# Minibinder replacements against a Knr4/Smi1-like protein

The target is a Knr4/Smi1-like domain-containing protein from the Terrabacteria group.

Target sequence: MKEWISNIFSEWEEKGDFYGGVEDEFINQLERSLNCKFPDSYRWFLKHYGGGGILGIDLTCAGYIDNSPILSETEVHRKMGLPNSYVVIWDVGEYVYCLDTSSLVNSECPVVTWDFVSKKTVLEAKDFYEFLSRKLKSALEDYED

Starting binder: MSRREQIRQLRRRIRALLRIWHTIKALQRAARRAIRAAPPGSREERRLERIGDRLVKLAIEVLEMIFANHEQIAALQ

Modelled complex:
Amino acid sequence: MKEWISNIFSEWEEKGDFYGGVEDEFINQLERSLNCKFPDSYRWFLKHYGGGGILGIDLTCAGYIDNSPILSETEVHRKMGLPNSYVVIWDVGEYVYCLDTSSLVNSECPVVTWDFVSKKTVLEAKDFYEFLSRKLKSALEDYED
Amino acid sequence: MSRREQIRQLRRRIRALLRIWHTIKALQRAARRAIRAAPPGSREERRLERIGDRLVKLAIEVLEMIFANHEQIAALQ
């Protein structure tokens, strides 16, 4: 799954909207600030790409000089009832995709949709690689049409 | 104004705020492209990164407005 994702991102690198990778120490600071351990898959993504994506996929940016959207968006959602173990990874406006870091299994955790109105969680994928793979497959199918 | 009418007005405001949110996200993507195209370590790169920082703050302000409108709807129901 990781290899397939990496090959797709490499093919689209010039046309993609990636922020650019961040150092491990930047990610460690995000983890400390959020009091959450990130799954290995998401750490890999942030190290190589830093956020963003291709074909309408726009994962939340690790940060700019003074501000981290991952930190800022997660904190604002926590004020509205987001569980403290969730990390915002893509806020599409109407709903938000999050990592549920409460249960790491083999250094991975589920991706969920959080609805801040109903306060309900819906399972999206068993881990970040599965989530990203499905979003990419869907986006590539729409692009070819 | 009736409760139903007040809720309808709040929902219209949320839709408008969501359009602004999506516009800010598009501007964040455009800023990323411009940063990547700038010479590494340049004054232009730094300036564009500061624009990115401002767009993060604006996005959060819009998100907080969206939440405030939803809270008002909840209070009316």

All structures and effects here are predicted, and none comes from a binding measurement.

## D53H and H70M

On the binder's second helix, D53 hydrogen-bonds to the backbone of target I65, D66 and N67, while H70 rests against target F116 and V117. Bearing these replacements, the binder is predicted to bind far less strongly, so the start remains the working design. M70 keeps both partners, but H53 touches only N67. The lost hydrogen bonds probably outweigh any relief from separating two negative charges, D53 and target D66.

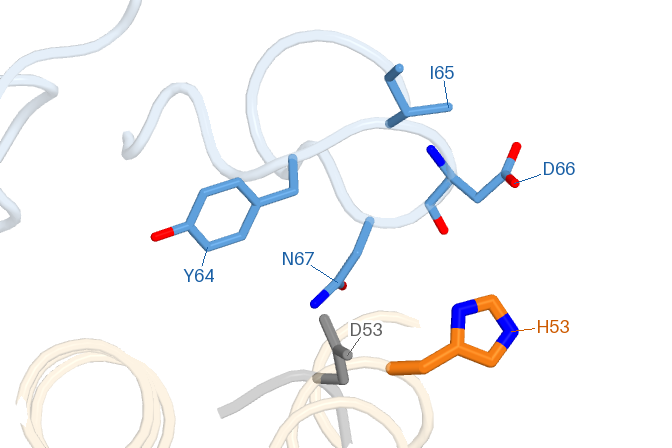
D53H beside target Y64 to N67, with the old side chain gray, the new one orange and target residues blue. In every panel, a dashed line is a polar contact in that particular model; the text counts only contacts that most of the models share.

## W21Y and R33G

On the first helix, W21 lies against target E73 and D91, and R33 forms a salt bridge with target D17. Predicted binding under these replacements is impaired. The smaller Y21 contacts target G93 instead, and G33 loses the bridge. Glycine may also loosen the helix.

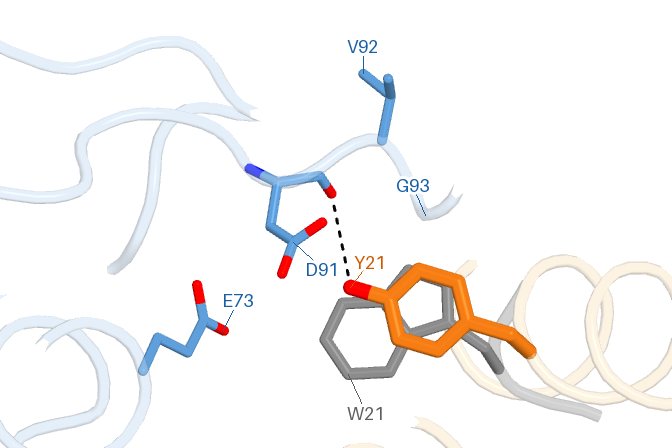
W21Y with target E73, D91, V92 and G93.

## K25I and E49D

Binder K25 bridges to target E73, and E49 touches target I65. Compared with the working design, this mutant is predicted to have sharply reduced affinity. No reliable binding arrangement emerges, so its contacts are unknown. Isoleucine cannot pair with a carboxylate, which may remove an anchor.

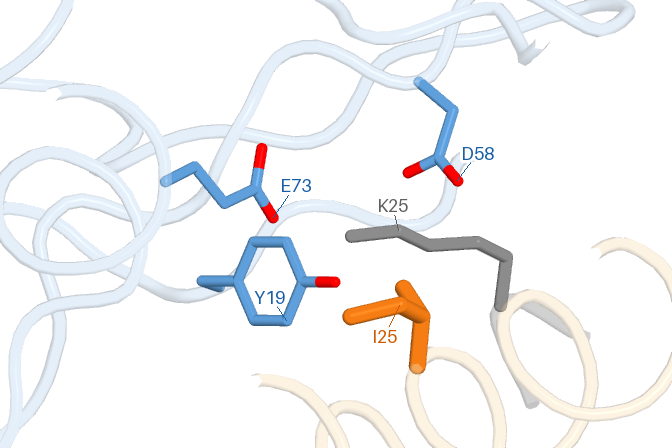
K25I with target Y19, D58 and E73.

## E49D and I60V

Binder E49, beside target I65, is shortened together with I60, which sits against target S72, E73 and V76. Following these replacements, the modelled complex is about equally stable, and neither is kept. D49 only grazes target Y64, while V60 retains S72 and V76. Tolerance of E49D here points to K25I as the previous mutant's main problem.

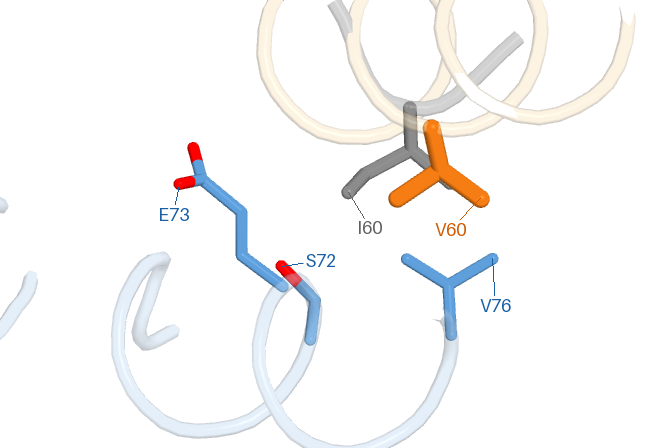
I60V with target S72, E73 and V76.

## D53Y and E64F

Binder D53 holds the target's I65–N67 backbone, and E64 lightly brushes target V76 and K79. Predicted binding with this pair worsens greatly. F64 finds hydrophobic partners in target V76 and M80, but Y53 merely leans on N67. The added packing apparently cannot make up for the missing hydrogen bonds.

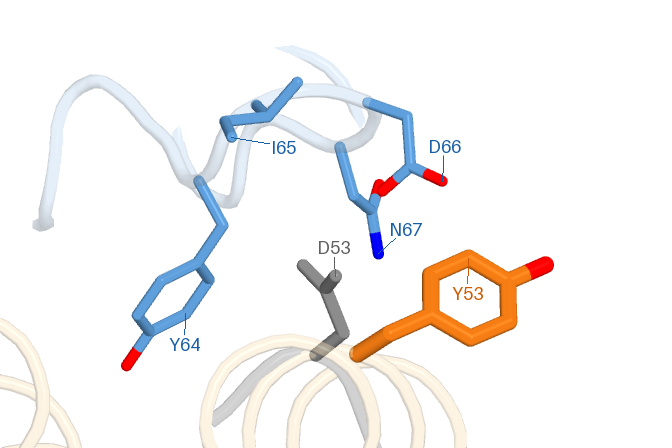
D53Y with target Y64, I65, D66 and N67.

## R29Y and D53A

Binder R29 touches target D17 and bridges to D58, while D53 bonds to the I65–N67 loop. Bearing both replacements, the binder is expected to bind less strongly. Y29 keeps the D17 contact without the bridge, and A53 hardly reaches N67. Either polar loss could be responsible.

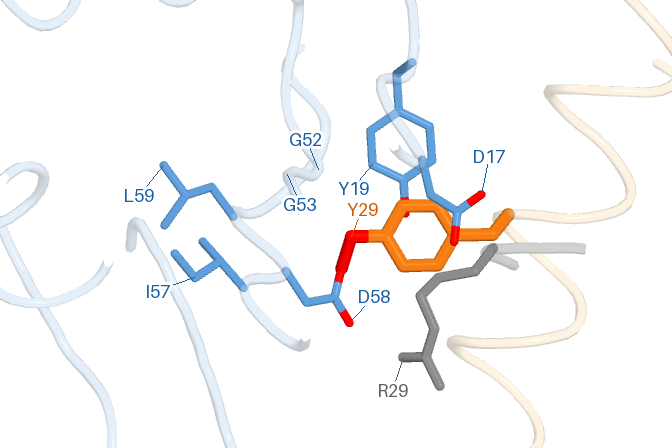
R29Y with nearby target residues, including D17, Y19 and D58.

## R33N and G52F

Binder R33 pairs with target D17, and G52 only just meets target Y64. Predicted binding under this pair is roughly preserved, and the working design stands. N33 has no lasting contact, while F52 settles against target Y64 and N67. Either the D17 bridge is dispensable or the new ring offsets its loss.

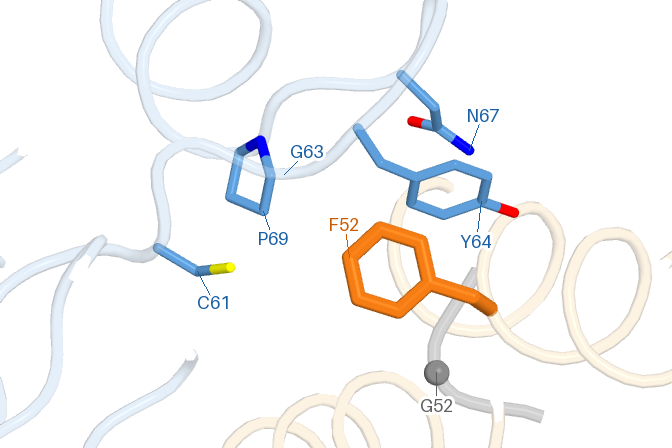
G52F with nearby target residues, including Y64, N67 and P69.

## G52I and I60T

Binder G52 grazes target Y64, and I60 covers target S72, E73 and V76. Compared with the working design, these replacements are predicted to reduce affinity. I52 adds only glancing contact, T60 retains just V76, and binder I35 and V56 lose Y64. Threonine may be too polar for a site that tolerated similarly sized valine.

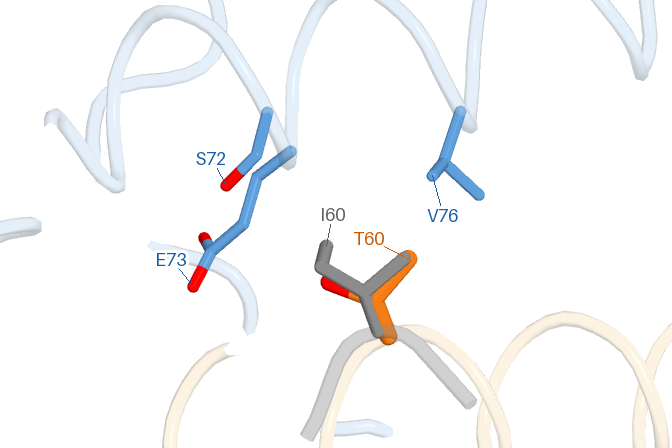
I60T with target S72, E73 and V76.

## K25E and R50Y

Binder K25 pairs with target E73, while R50 is at the fringe of target I65. Following these replacements, the computed complex is less stable. The binder sits differently, with Y50 making no lasting contact and E25 hydrogen-bonding to target S72. E25 also lies near E73, so repulsion where there was attraction is a likely cause.

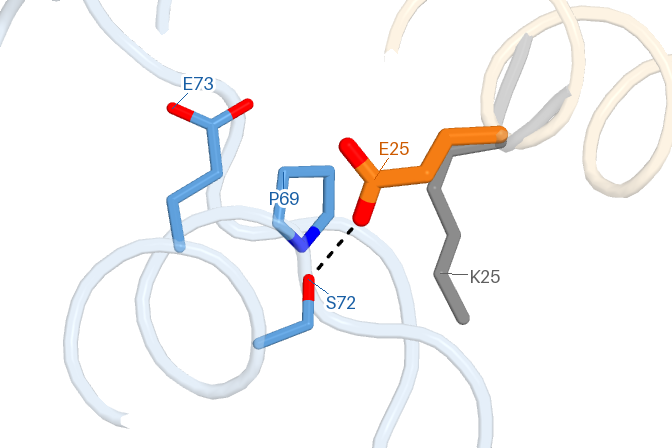
K25E near target P69, S72 and E73, with the old binder superimposed on the new pose.

## L18R and G52H

Binder L18 rests on target G93 and E94, and G52 skims target Y64. Predicted binding with this pair improves, and the mutant becomes the working design. R18 bridges to target D91 and hydrogen-bonds to the G93 backbone, whereas H52 has no stable contact. A positive side chain plausibly suits this acidic patch better than leucine, though neither replacement is tested alone. Binder E64 also gains contact with target V76.

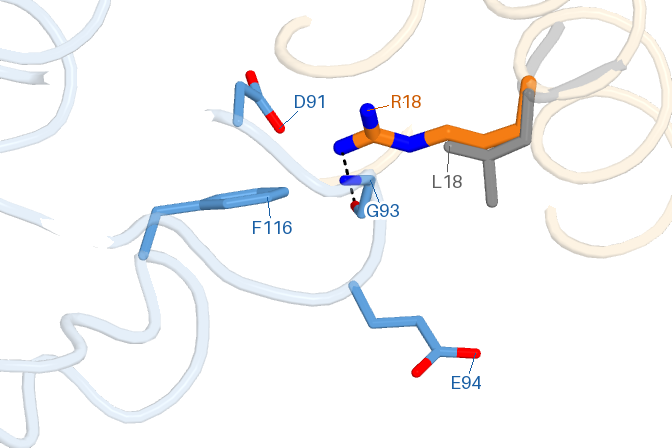
L18R with target D91, G93, E94 and F116.

## R18M and K25I

Binder R18 and K25 form salt bridges with target D91 and E73, respectively. Bearing two hydrophobic replacements, the binder is predicted to bind much less strongly. As with the earlier K25I mutant, no dependable placement is found. That repetition implicates the loss of K25 and leaves the cost of R18M unclear.

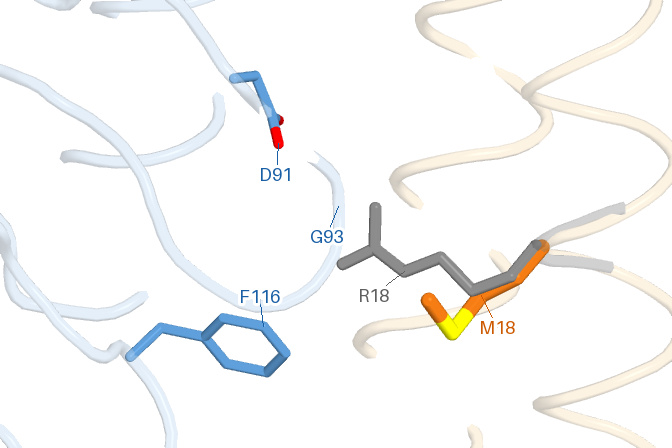
R18M near target D91, G93 and F116, with the mutant superimposed on the working design's pose.

## H52I and D53W

Binder H52 has no regular partner, while D53 now touches target N67 and makes a backbone hydrogen bond with it. Predicted binding under these replacements is severely impaired. I52 stays unengaged, and W53 lies against target Y64 and N67 without the hydrogen bond. Binder R32 also loses a bridge to target D58. Extra surface at position 53 seems a poor substitute for aspartate.

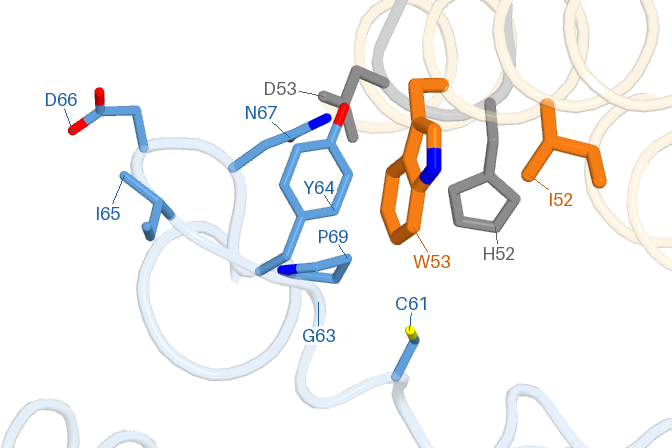
D53W and H52I with nearby target residues, including Y64 to N67.

## R29K and E64K

Binder R29 bridges to target D58, and E64 touches target V76 while bridging to K79. Compared with the working design, the mutant is predicted to lose affinity. K29 pairs with both target D17 and D58, but binder R32 and R36 lose polar contacts nearby. K64 retains V76 without the bridge. Either that disturbed network or a positive charge near K79 could explain the decline.

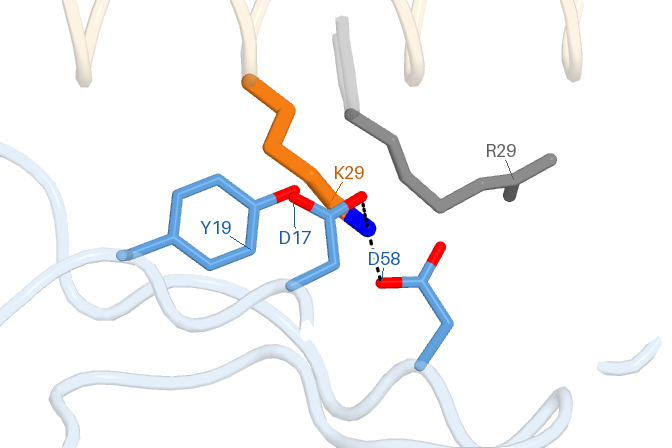
R29K with target D17, Y19 and D58.

## R50M and I60L

Binder R50 has no persistent contact, and I60 meets target S72, E73 and V76. Following these replacements, the modelled complex is less stable. M50 remains unengaged, and L60 loses E73. Valine lost that contact without evident cost, so the contacts alone do not explain this result.

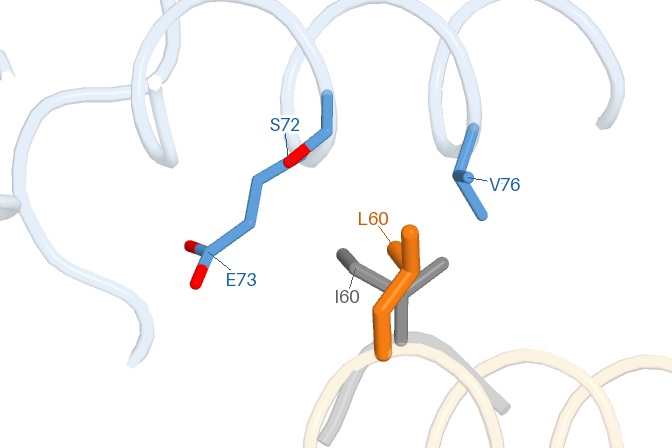
I60L with target S72, E73 and V76.

## R32L and E64D

Binder R32 bridges to target D58, bonds to the D17 backbone and touches Y19 and C61. Binder E64 meets target V76 and K79. Predicted binding with these replacements worsens. L32 keeps only Y19, while D64 loses the K79 bridge and scarcely reaches V76. Both sites probably benefit from reach as well as charge.

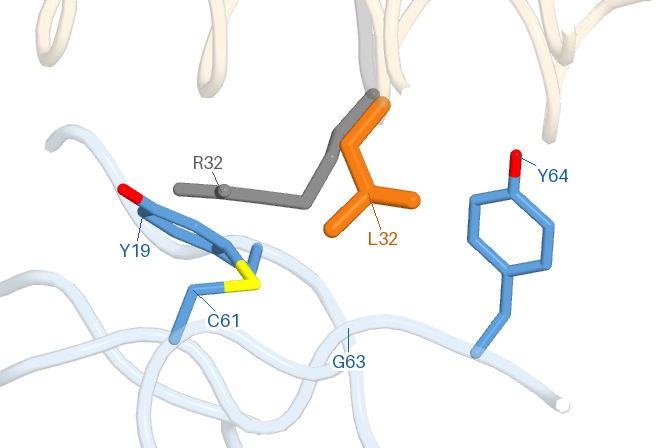
R32L near target Y19, C61, G63 and Y64, with the old binder superimposed on the new pose.

## I35T and D53L

Binder I35 currently lacks a consistent partner, and D53 engages target N67. Bearing this pair, the binder is expected to bind far less strongly. T35 brushes target Y64, L53 touches N67 without hydrogen bonding, and binder R32 again loses target D58. Leucine is close to aspartate in shape, suggesting that polarity matters here.

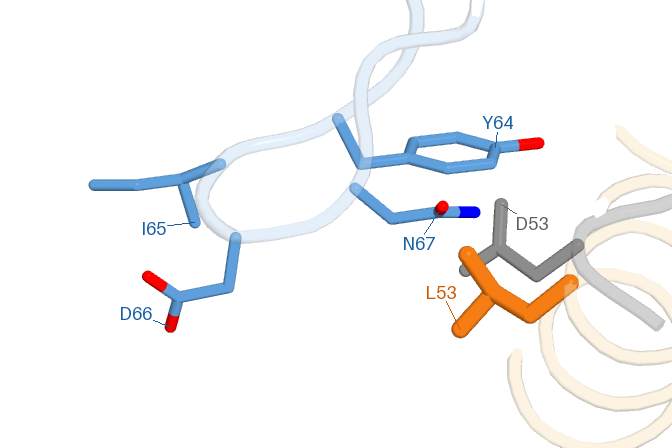
D53L with target Y64, I65, D66 and N67.

## R36H and L63K

Binder R36 touches target D17 and bonds to the backbone of G16 and F18. Binder L63 only skirts target V76, H77 and D91. Predicted binding under these replacements is improved, making this mutant the working design. H36 keeps the F18 bond and lies against target G16 and Y19, while binder H52 gains a hydrogen bond to Y19. K63 bridges to target D91 and bonds to the G93 backbone. Turning a marginal leucine into a charged partner probably helps, though H36 may share the credit.

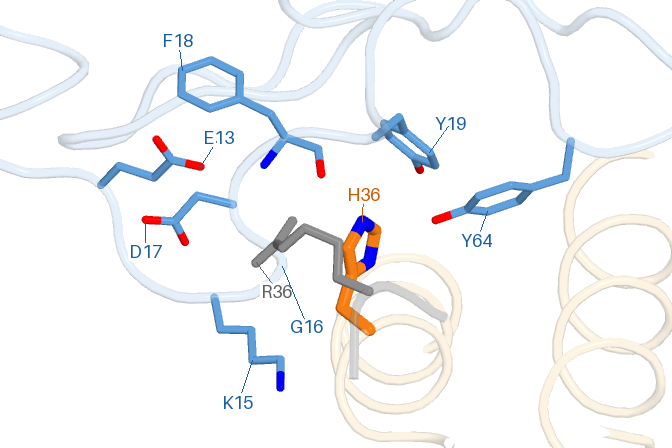
R36H with nearby target residues, including G16, D17, F18 and Y19.

## E64M and F67W

Binder E64 contacts target V76 and K79, while F67 nestles among target V76, H77, M80 and F116. Compared with the working design, this mutant is predicted to leave affinity about the same, and it is not kept. M64 retains V76 but loses the salt bridge. W67 keeps M80 and F116, trading V76 and H77 for K79. The larger ring may compensate for the lost bridge, or neither change may matter much.

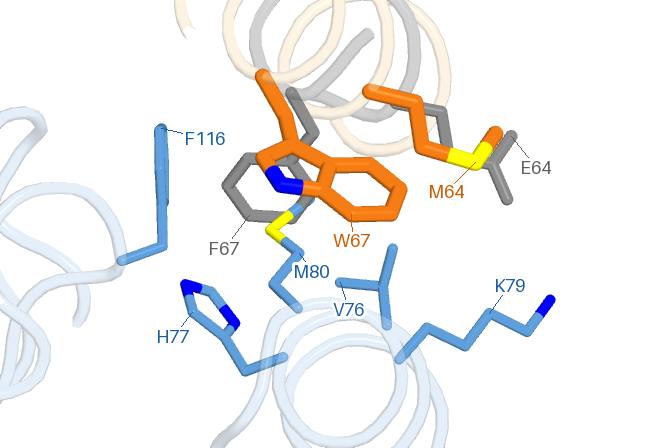
F67W and E64M with target V76, H77, K79, M80 and F116.

## The final design

The best design carries L18R, G52H, R36H and L63K, and is predicted to bind far better than the start, with a confidently modelled interface.

Final binder: MSRREQIRQLRRRIRALRRIWHTIKALQRAARRAIHAAPPGSREERRLERIHDRLVKLAIEVKEMIFANHEQIAALQ

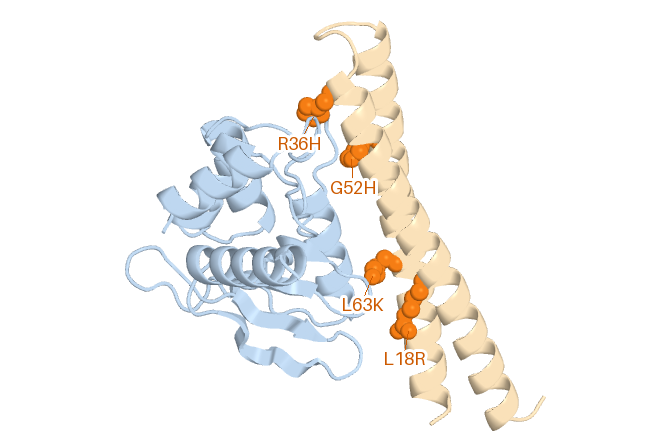
The whole final complex, with the target pale blue, the binder pale orange and side chains that differ from the start as orange spheres.

## What this target wants

The predictions favor positive binder side chains facing the target's acids: K25 at E73, R29 and R32 at D58, and K63 at D91. R18 reaches D91 when introduced but is not among the final contacts, so K63 may take over its role. Binder H36 and H52 suit target Y19, offering rings that can also hydrogen-bond.

For packing, the models favor isoleucine or valine at binder position 60 against target V76, and an aromatic ring at 67 against target M80 and F116. Binder W21 covers target D91 to G93. Position 64 suits a long, flexible glutamate, with methionine apparently tolerated.

Above all, the predictions favor keeping binder K25 and D53. Every mutant replacing either fares worse, although D53 is not among the final contacts. They also argue against threonine or leucine at 60 and against removing the charge at 29 or 32. Since all replacements come in pairs, these single-position preferences remain inferences.